# Fitting a minibinder to a sulfur carrier protein

How can a small helical protein hold a surface that mixes oily side chains, charges of both signs and exposed backbone? Nonpolar patches favor being covered, but covering a polar group costs it its water, so the binder has to offer a partner in return. That was the problem posed by this site on the molybdopterin synthase sulfur carrier subunit from Burkholderiales.

The target sequence: MTPTIELLAFGGTREIVGAAQISFPLALTCTADHLLDTLCLHYPALAPRRQVLRLAVNGAYVGPDAQVSPGDEVALIPPVSGG

The starting minibinder, 94 residues long: RFLAEFEETMADFRDYARRKRRTRPALRRAAKSLLQGAVDTALPRRFEERLGGAADGVSEATKHAFLREEMGFDDATIAELDAIVDRTVEEILQ

A model of the two together, with the target as the first chain:
């Protein structure tokens, strides 16, 4: 098995990641919080918004302690302005 | 405003999801998850903190009450958000 996740990016995060969909390396199961930290290291332009970044894993919106494993589909949810 | 930004997210989701073979329930779940995440990024207080994360047992009525109270959305706006989700799912399945 190739140890990656399928990373989906939308809106402004799509521009930062450079594609709507990429394979992103993930060798071991980690938490959503850890994955967000890792993504901010890899894509530094995400870091200013780190505290408002959110993930959906395999089509489910998850909290910071959720497990993310190689093979998962992970959506990086774009920050949205309040109305 | 929030509706316009959410529609952009749904357009991106539609374009991605057309390349996948997913069921209607899976697509609707994913679209609703993107809506919940978008709401959380826009709030001064986190939606997940008030509901203990993305709990599957939270009713649609409770989610709608949250949108009214925390986002100030009227019923028409909430109905439009639901319609955007449903339209997007149907467009993917065509």
């Amino acid at each position: 098995m190739t140890p990656t996740i399928e990373l989906l990016a939308f809106g402004g995060t799509r521009e930062i990641v450079g594609a709507a969909q990429i394979s992103f390396p993930l060798a071991l199961t980690c938490t959503a919080d850890h994955l967000l930290d890792t993504l901010c290291l890899h894509y530094p332009a995400l870091a200013p918004r780190r505290q408002v970044l959110r993930l959906a894993v395999n089509g489910a919106y998850v909290g910071p302690d959720a497990q993310v494993s190689p093979g998962d589909e992970v959506a990086l949810i774009p920050p949205v302005s309040g109305g | 405003r929030f509706l316009a930004e959410f529609e952009e997210t749904m357009a991106d989701f539609r374009d991605y999801a057309r390349r996948k073979r997913r069921t209607r329930p899976a697509l609707r779940r994913a679209a609703k998850s993107l809506l919940q995440g978008a709401v959380d990024t826009a709030l001064p207080r986190r939606f997940e903190e008030r509901l203990g994360g993305a709990a599957d047992g939270v009713s649609e009525a409770t989610k709608h009450a949250f949108l009214r109270e925390e986002m100030g959305f009227d019923d028409a706006t909430i109905a439009e958000l639901d319609a955007i989700v449903d339209r997007t799912v149907e467009e993917i399945l065509q």

All structures and binding effects described here came from a prediction model, not from experiments. Replacements always refer to the binder, and each trial was built on, and compared with, the best design so far.

Trial 1. Y16F/A54I changed a tyrosine in helix 1 and a loop alanine with no steady target contact. Y16 had hydrogen-bonded to the target's E6 and E73 and lain against L8 and Q21. The predicted effect was neutral, and the starting design stayed. F16 kept only the L8 and Q21 contacts, while I54 found no partner. A new salt bridge from binder K20 to target E73 may have offset the missing hydroxyl.

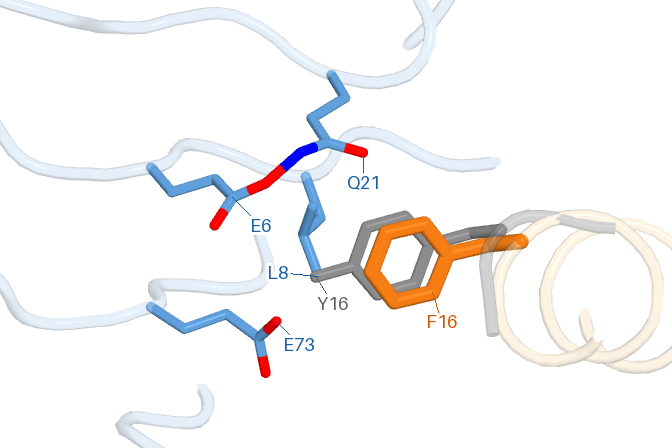
Y16F beside target E6, L8, Q21 and E73, with the old side chain gray, the new one orange and target residues blue. Throughout, dashed lines are the polar contacts of just the one model drawn; the text goes by what most predictions agree on, which may be fewer bonds.

Trial 2. F13W/A30R enlarged two residues that had only grazed the target, at F10 and G59 respectively. The variant ranked lower. The model could not place it confidently, so crowding by either larger side chain was only a guess.

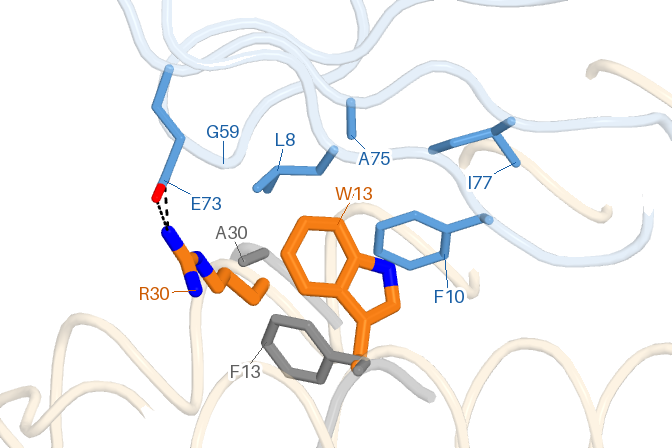
F13W and A30R with target L8, F10, G59, E73, A75 and I77.

Trial 3. In K20E/S33G, the lysine had formed a salt bridge with target E6, and the serine had hydrogen-bonded to the backbone of target G59 and Y61. The predicted effect was negative, with no reliable pose. The charge reversal could have repelled E6, while glycine lacked the hydroxyl and may have loosened helix 2.

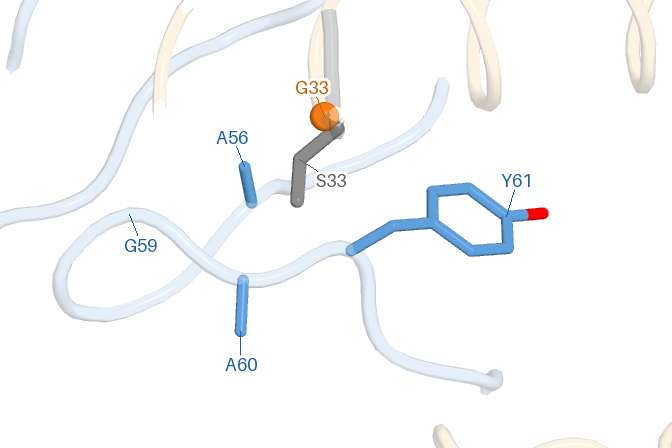
S33G near target A56, G59, A60 and Y61.

Trial 4. E5Q/D12W replaced two acids in helix 1. E5 had hydrogen-bonded to target S81, while D12 had touched target F10, bonded to the G11 backbone and paired with R14. By the model, this variant was far less likely to bind, and its placement was uncertain. Tryptophan could not supply a salt bridge, a plausible cost, though E5Q may also have contributed.

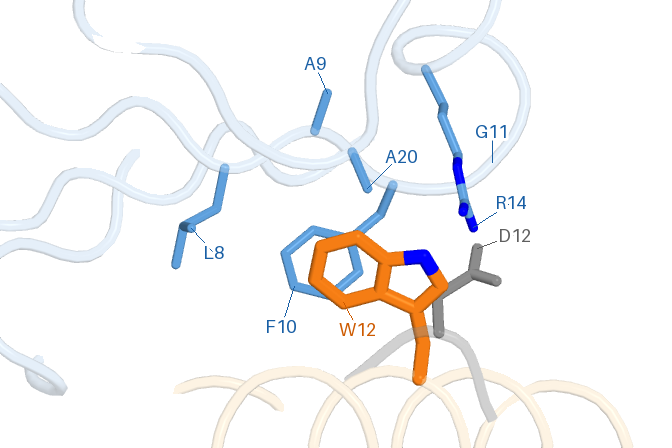
D12W among target L8, F10, G11 and R14.

Trial 5. D12E/G53P lengthened that same aspartate facing target R14 and put proline at a loop glycine without steady contacts. The pair ranked higher and became the best design so far. E12 kept the old interactions and also packed against R14, while P53 brushed target Y61. Longer reach or a stiffer loop could each have helped.

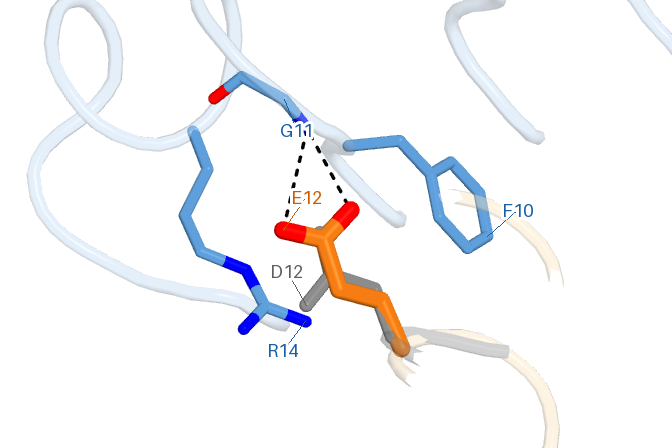
D12E with target F10, G11 and R14.

Trial 6. E5Y/E12A/L34K altered the binder's partners for target S81 and R14, along with a leucine resting on target F10 and I77. The predicted effect was strongly negative, and no dependable pose emerged. Removing two carboxylates and bringing a charge to a nonpolar patch offered several possible causes.

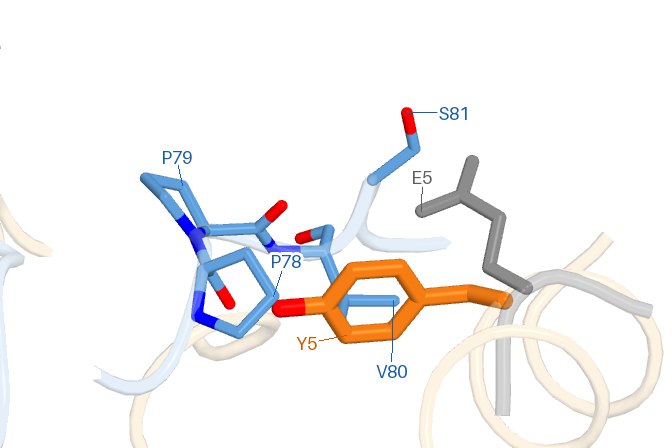
E5Y by target P78, P79, V80 and S81, with the variant laid onto the earlier design's pose.

Trial 7. A42Y/A55Y put tyrosines at two alanines. A42 had lightly touched the target's tail at V80, S81 and G82, while A55 had no regular partner. The variant ranked far lower and could not be positioned with confidence. Perhaps there was too little room beside the tail, or the loop replacement disturbed the binder itself.

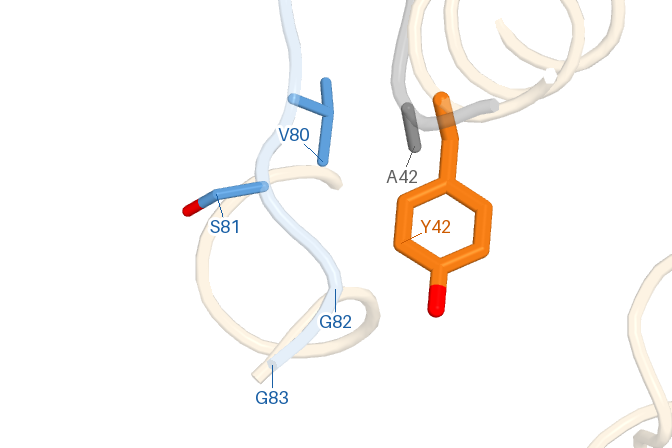
A42Y next to target V80, S81, G82 and G83.

Trial 8. E12N/Y16F/L34M changed the residues meeting target R14, the E6/E73 pair and the F10/I77 patch, respectively. Binding became far less likely, by the model, which settled on no convincing pose. Since Y16F had been tolerated in trial 1, suspicion fell more on the lost charge at 12 or the more flexible methionine at 34.

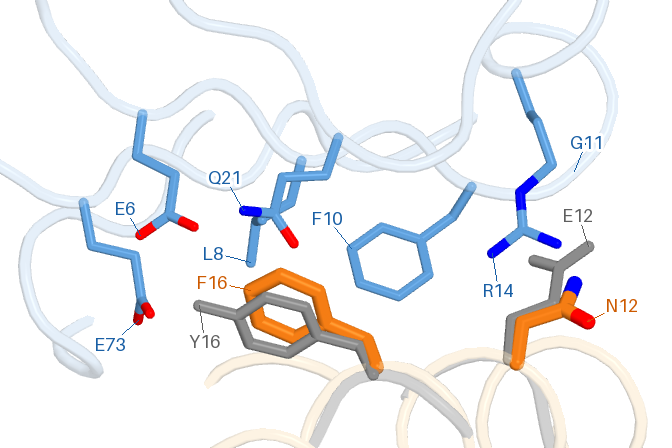
Y16F and E12N with target E6, F10, R14 and E73, the variant overlaid on the earlier design's pose.

Trial 9. R1G/A38F/E48R combined three replacements. R1 had lain against target S81, A38 had just reached target I77 and V80, and E48 had no steady contact. The predicted effect was positive, and all three were carried forward. F38 packed on target P78 and V80, G1 made no lasting contact, and R48 sat near the like-charged target R54. Better nonpolar coverage by the phenyl ring seemed the likeliest explanation, though it was not isolated.

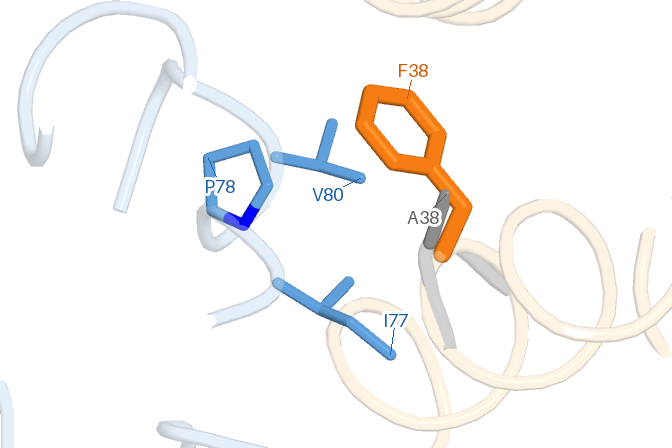
A38F against target I77, P78 and V80.

Trial 10. F2V/R22Y/L34I changed a phenylalanine on target V80, an arginine paired with target E73, and the leucine on target F10 and I77. This design ranked far lower. V2 and I34 made only glancing contact, Y22 offered a hydrogen bond in place of the salt bridge, and binder D40 lost its hold on target R54. Several weakened contacts probably added up.

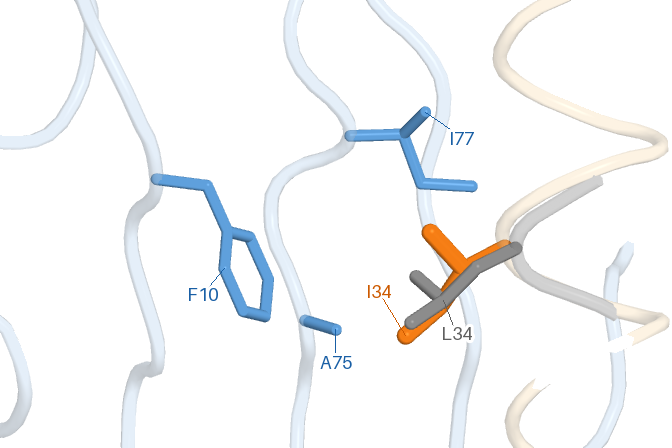
L34I with target F10, A75 and I77.

Trial 11. E5K/A30N reversed the charge of the glutamate bonded to target S81 and replaced the alanine skimming target G59. The model judged the variant far less likely to bind. The pose shifted, K5 only skimmed the tail, and N30 bonded to the G59 backbone as binder S33 lost that bond. Lysine's inability to accept hydrogen bonds as glutamate had may have mattered, as may the rearrangement around G59.

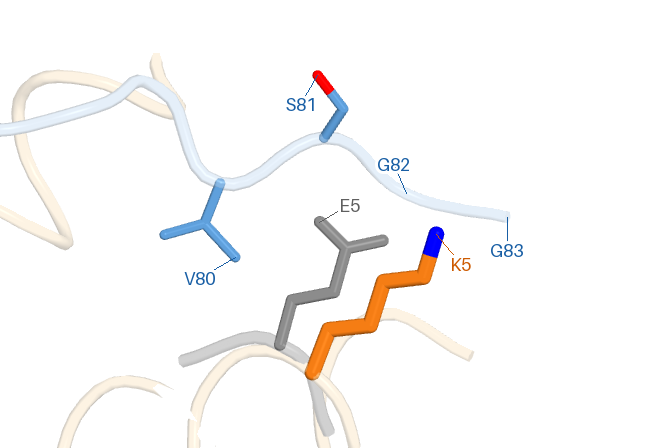
E5K near target V80, S81, G82 and G83, with the old binder laid onto the new pose.

Trial 12. Q36K/T41Y changed two residues in helix 2. Q36 had rested on target Y61, while T41 had packed on target R54 and P79 and hydrogen-bonded to the V80 backbone. The predicted effect was strongly negative, leaving no trustworthy pose. Tyrosine may have been too long for threonine's niche, and the lysine added positive charge in the region of target R54.

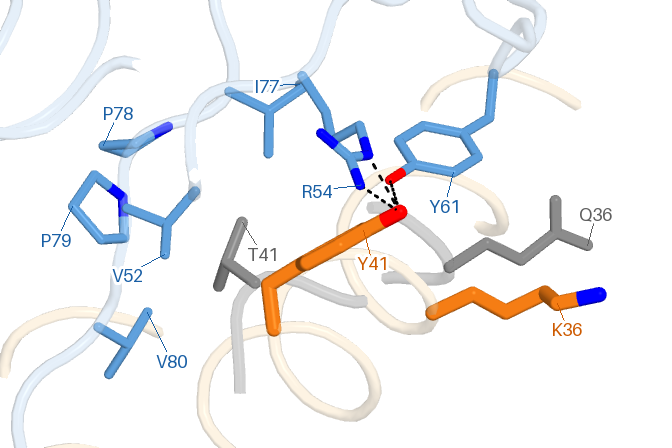
T41Y and Q36K among target V52, R54, Y61, P79 and V80.

Trial 13. T9I/L34I placed isoleucines at two positions touching target F10, with L34 also touching I77. The variant ranked higher and became the best design so far. I9 covered both F10 and target P78, whereas I34 kept only F10, and binder S33 lost its bonds to the target backbone. The extra nonpolar contact at 9 plausibly outweighed those losses.

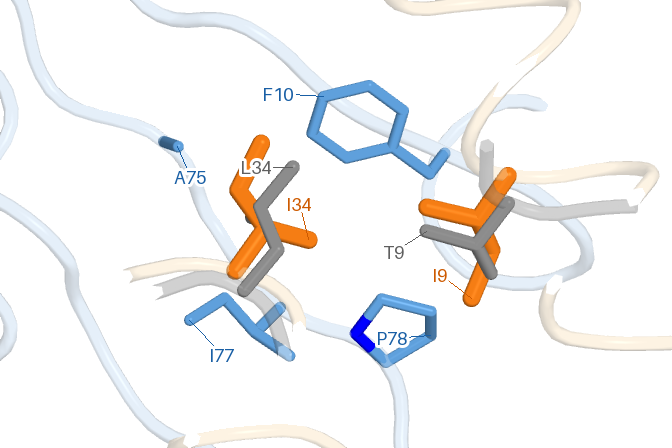
L34I and T9I around target F10, A75, I77 and P78.

Trial 14. I9L/D40L replaced the isoleucine on target F10 and P78 and an aspartate hydrogen-bonded to target Y61. By the model, the result was less likely to bind. L9 kept both partners. L40 still packed on Y61 and gained a backbone hydrogen bond to target R54, but lost the bond to Y61. That suggested a preference for an acid at 40, although leucine's shape at 9 could also have counted.

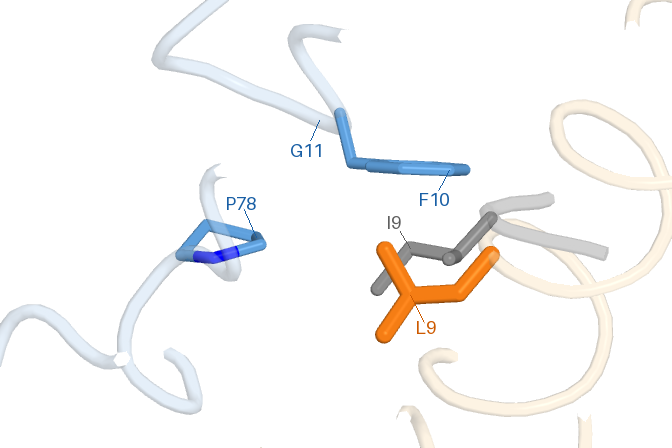
I9L with target F10, G11 and P78.

Trial 15. F13W/I34L changed two neighbors of target F10, which F13 had grazed and I34 had packed against. The ranking was about unchanged, and neither replacement was kept. W13 now packed on F10, while L34 met target I77 instead. Tryptophan could evidently fit here, which cast doubt on crowding at 13 as the cause in trial 2.

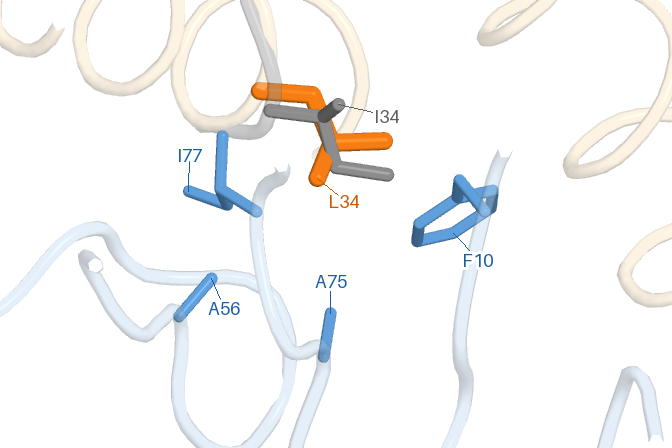
I34L near target F10, A56, A75 and I77.

Trial 16. E12D/F38A restored two starting residues, shortening the acid paired with target R14 and removing the ring on target V80. The predicted effect was negative. D12 retained the same interactions, but A38 made only faint contact with target I77 and V80. This pointed to the ring's value, without excluding a part for glutamate's length.

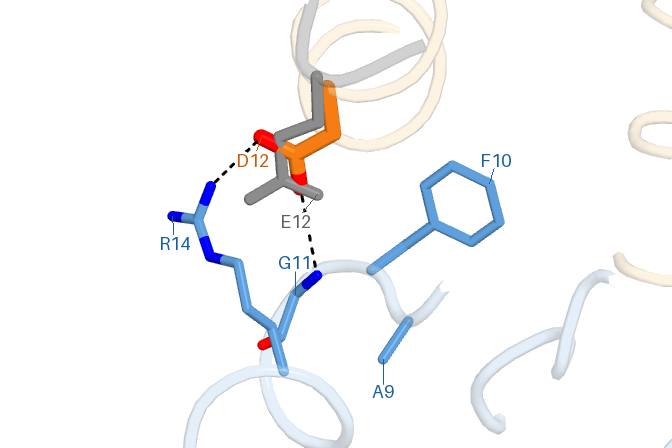
E12D beside target A9, F10, G11 and R14.

Trial 17. I34L/L43N changed the isoleucine on target F10 and a loop leucine with no steady target contact. The design ranked far higher, and both replacements were kept. L34 touched both F10 and I77, binder S33 regained its bonds to the target's G59 and Y61 backbone, and binder D40 packed on target R54. N43 found no steady partner. Because I34L had brought no gain alongside F13W, N43 may have helped indirectly, perhaps by reshaping its loop, but the contacts did not settle this.

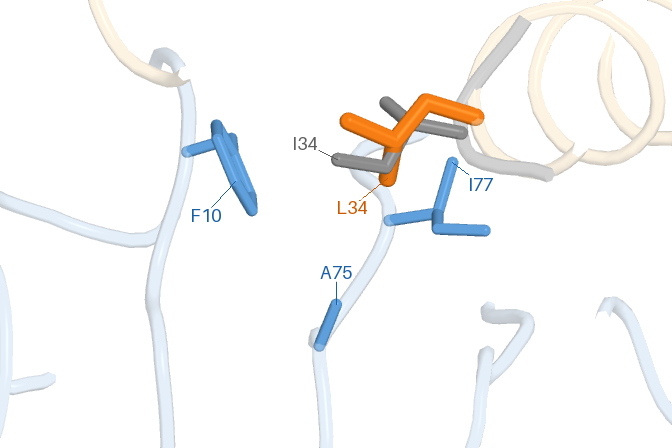
I34L with target F10, A75 and I77.

The design from trial 17 was the best overall. It carried R1G/T9I/D12E/A38F/L43N/E48R/G53P, had a confidently predicted interface and ranked far above the start.

Its sequence: GFLAEFEEIMAEFRDYARRKRRTRPALRRAAKSLLQGFVDTANPRRFRERLGPAADGVSEATKHAFLREEMGFDDATIAELDAIVDRTVEEILQ

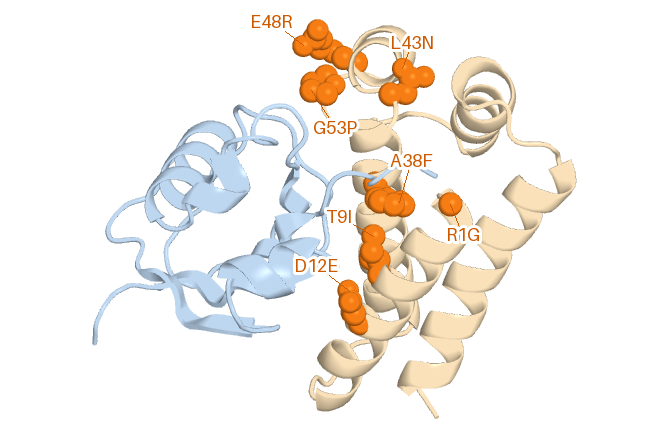
The final complex, with the target pale blue, the binder pale orange and side chains that differ from the start as orange spheres.

For this target, the predictions favored a nonpolar center: binder I9 on target F10 and P78, L34 on F10 and I77, and F38 on V80. Around it they favored matched polar groups, with binder E5 bonded to target S81, E12 by G11 and R14, and D40 with R54 and Y61. Small hydroxyl side chains, binder S33 and T41, suited the exposed target backbone. Binder Y16, K20 and R22 met the target's acidic E6 and E73, although the tyrosine's hydroxyl appeared dispensable in one variant.

The predictions disfavored variants that removed the acids at binder positions 5, 12 or 40, reversed the charge at 20, put lysine at 34, or placed tyrosine at 41 or 42. Since every trial combined replacements, these preferences remained inferences about individual positions.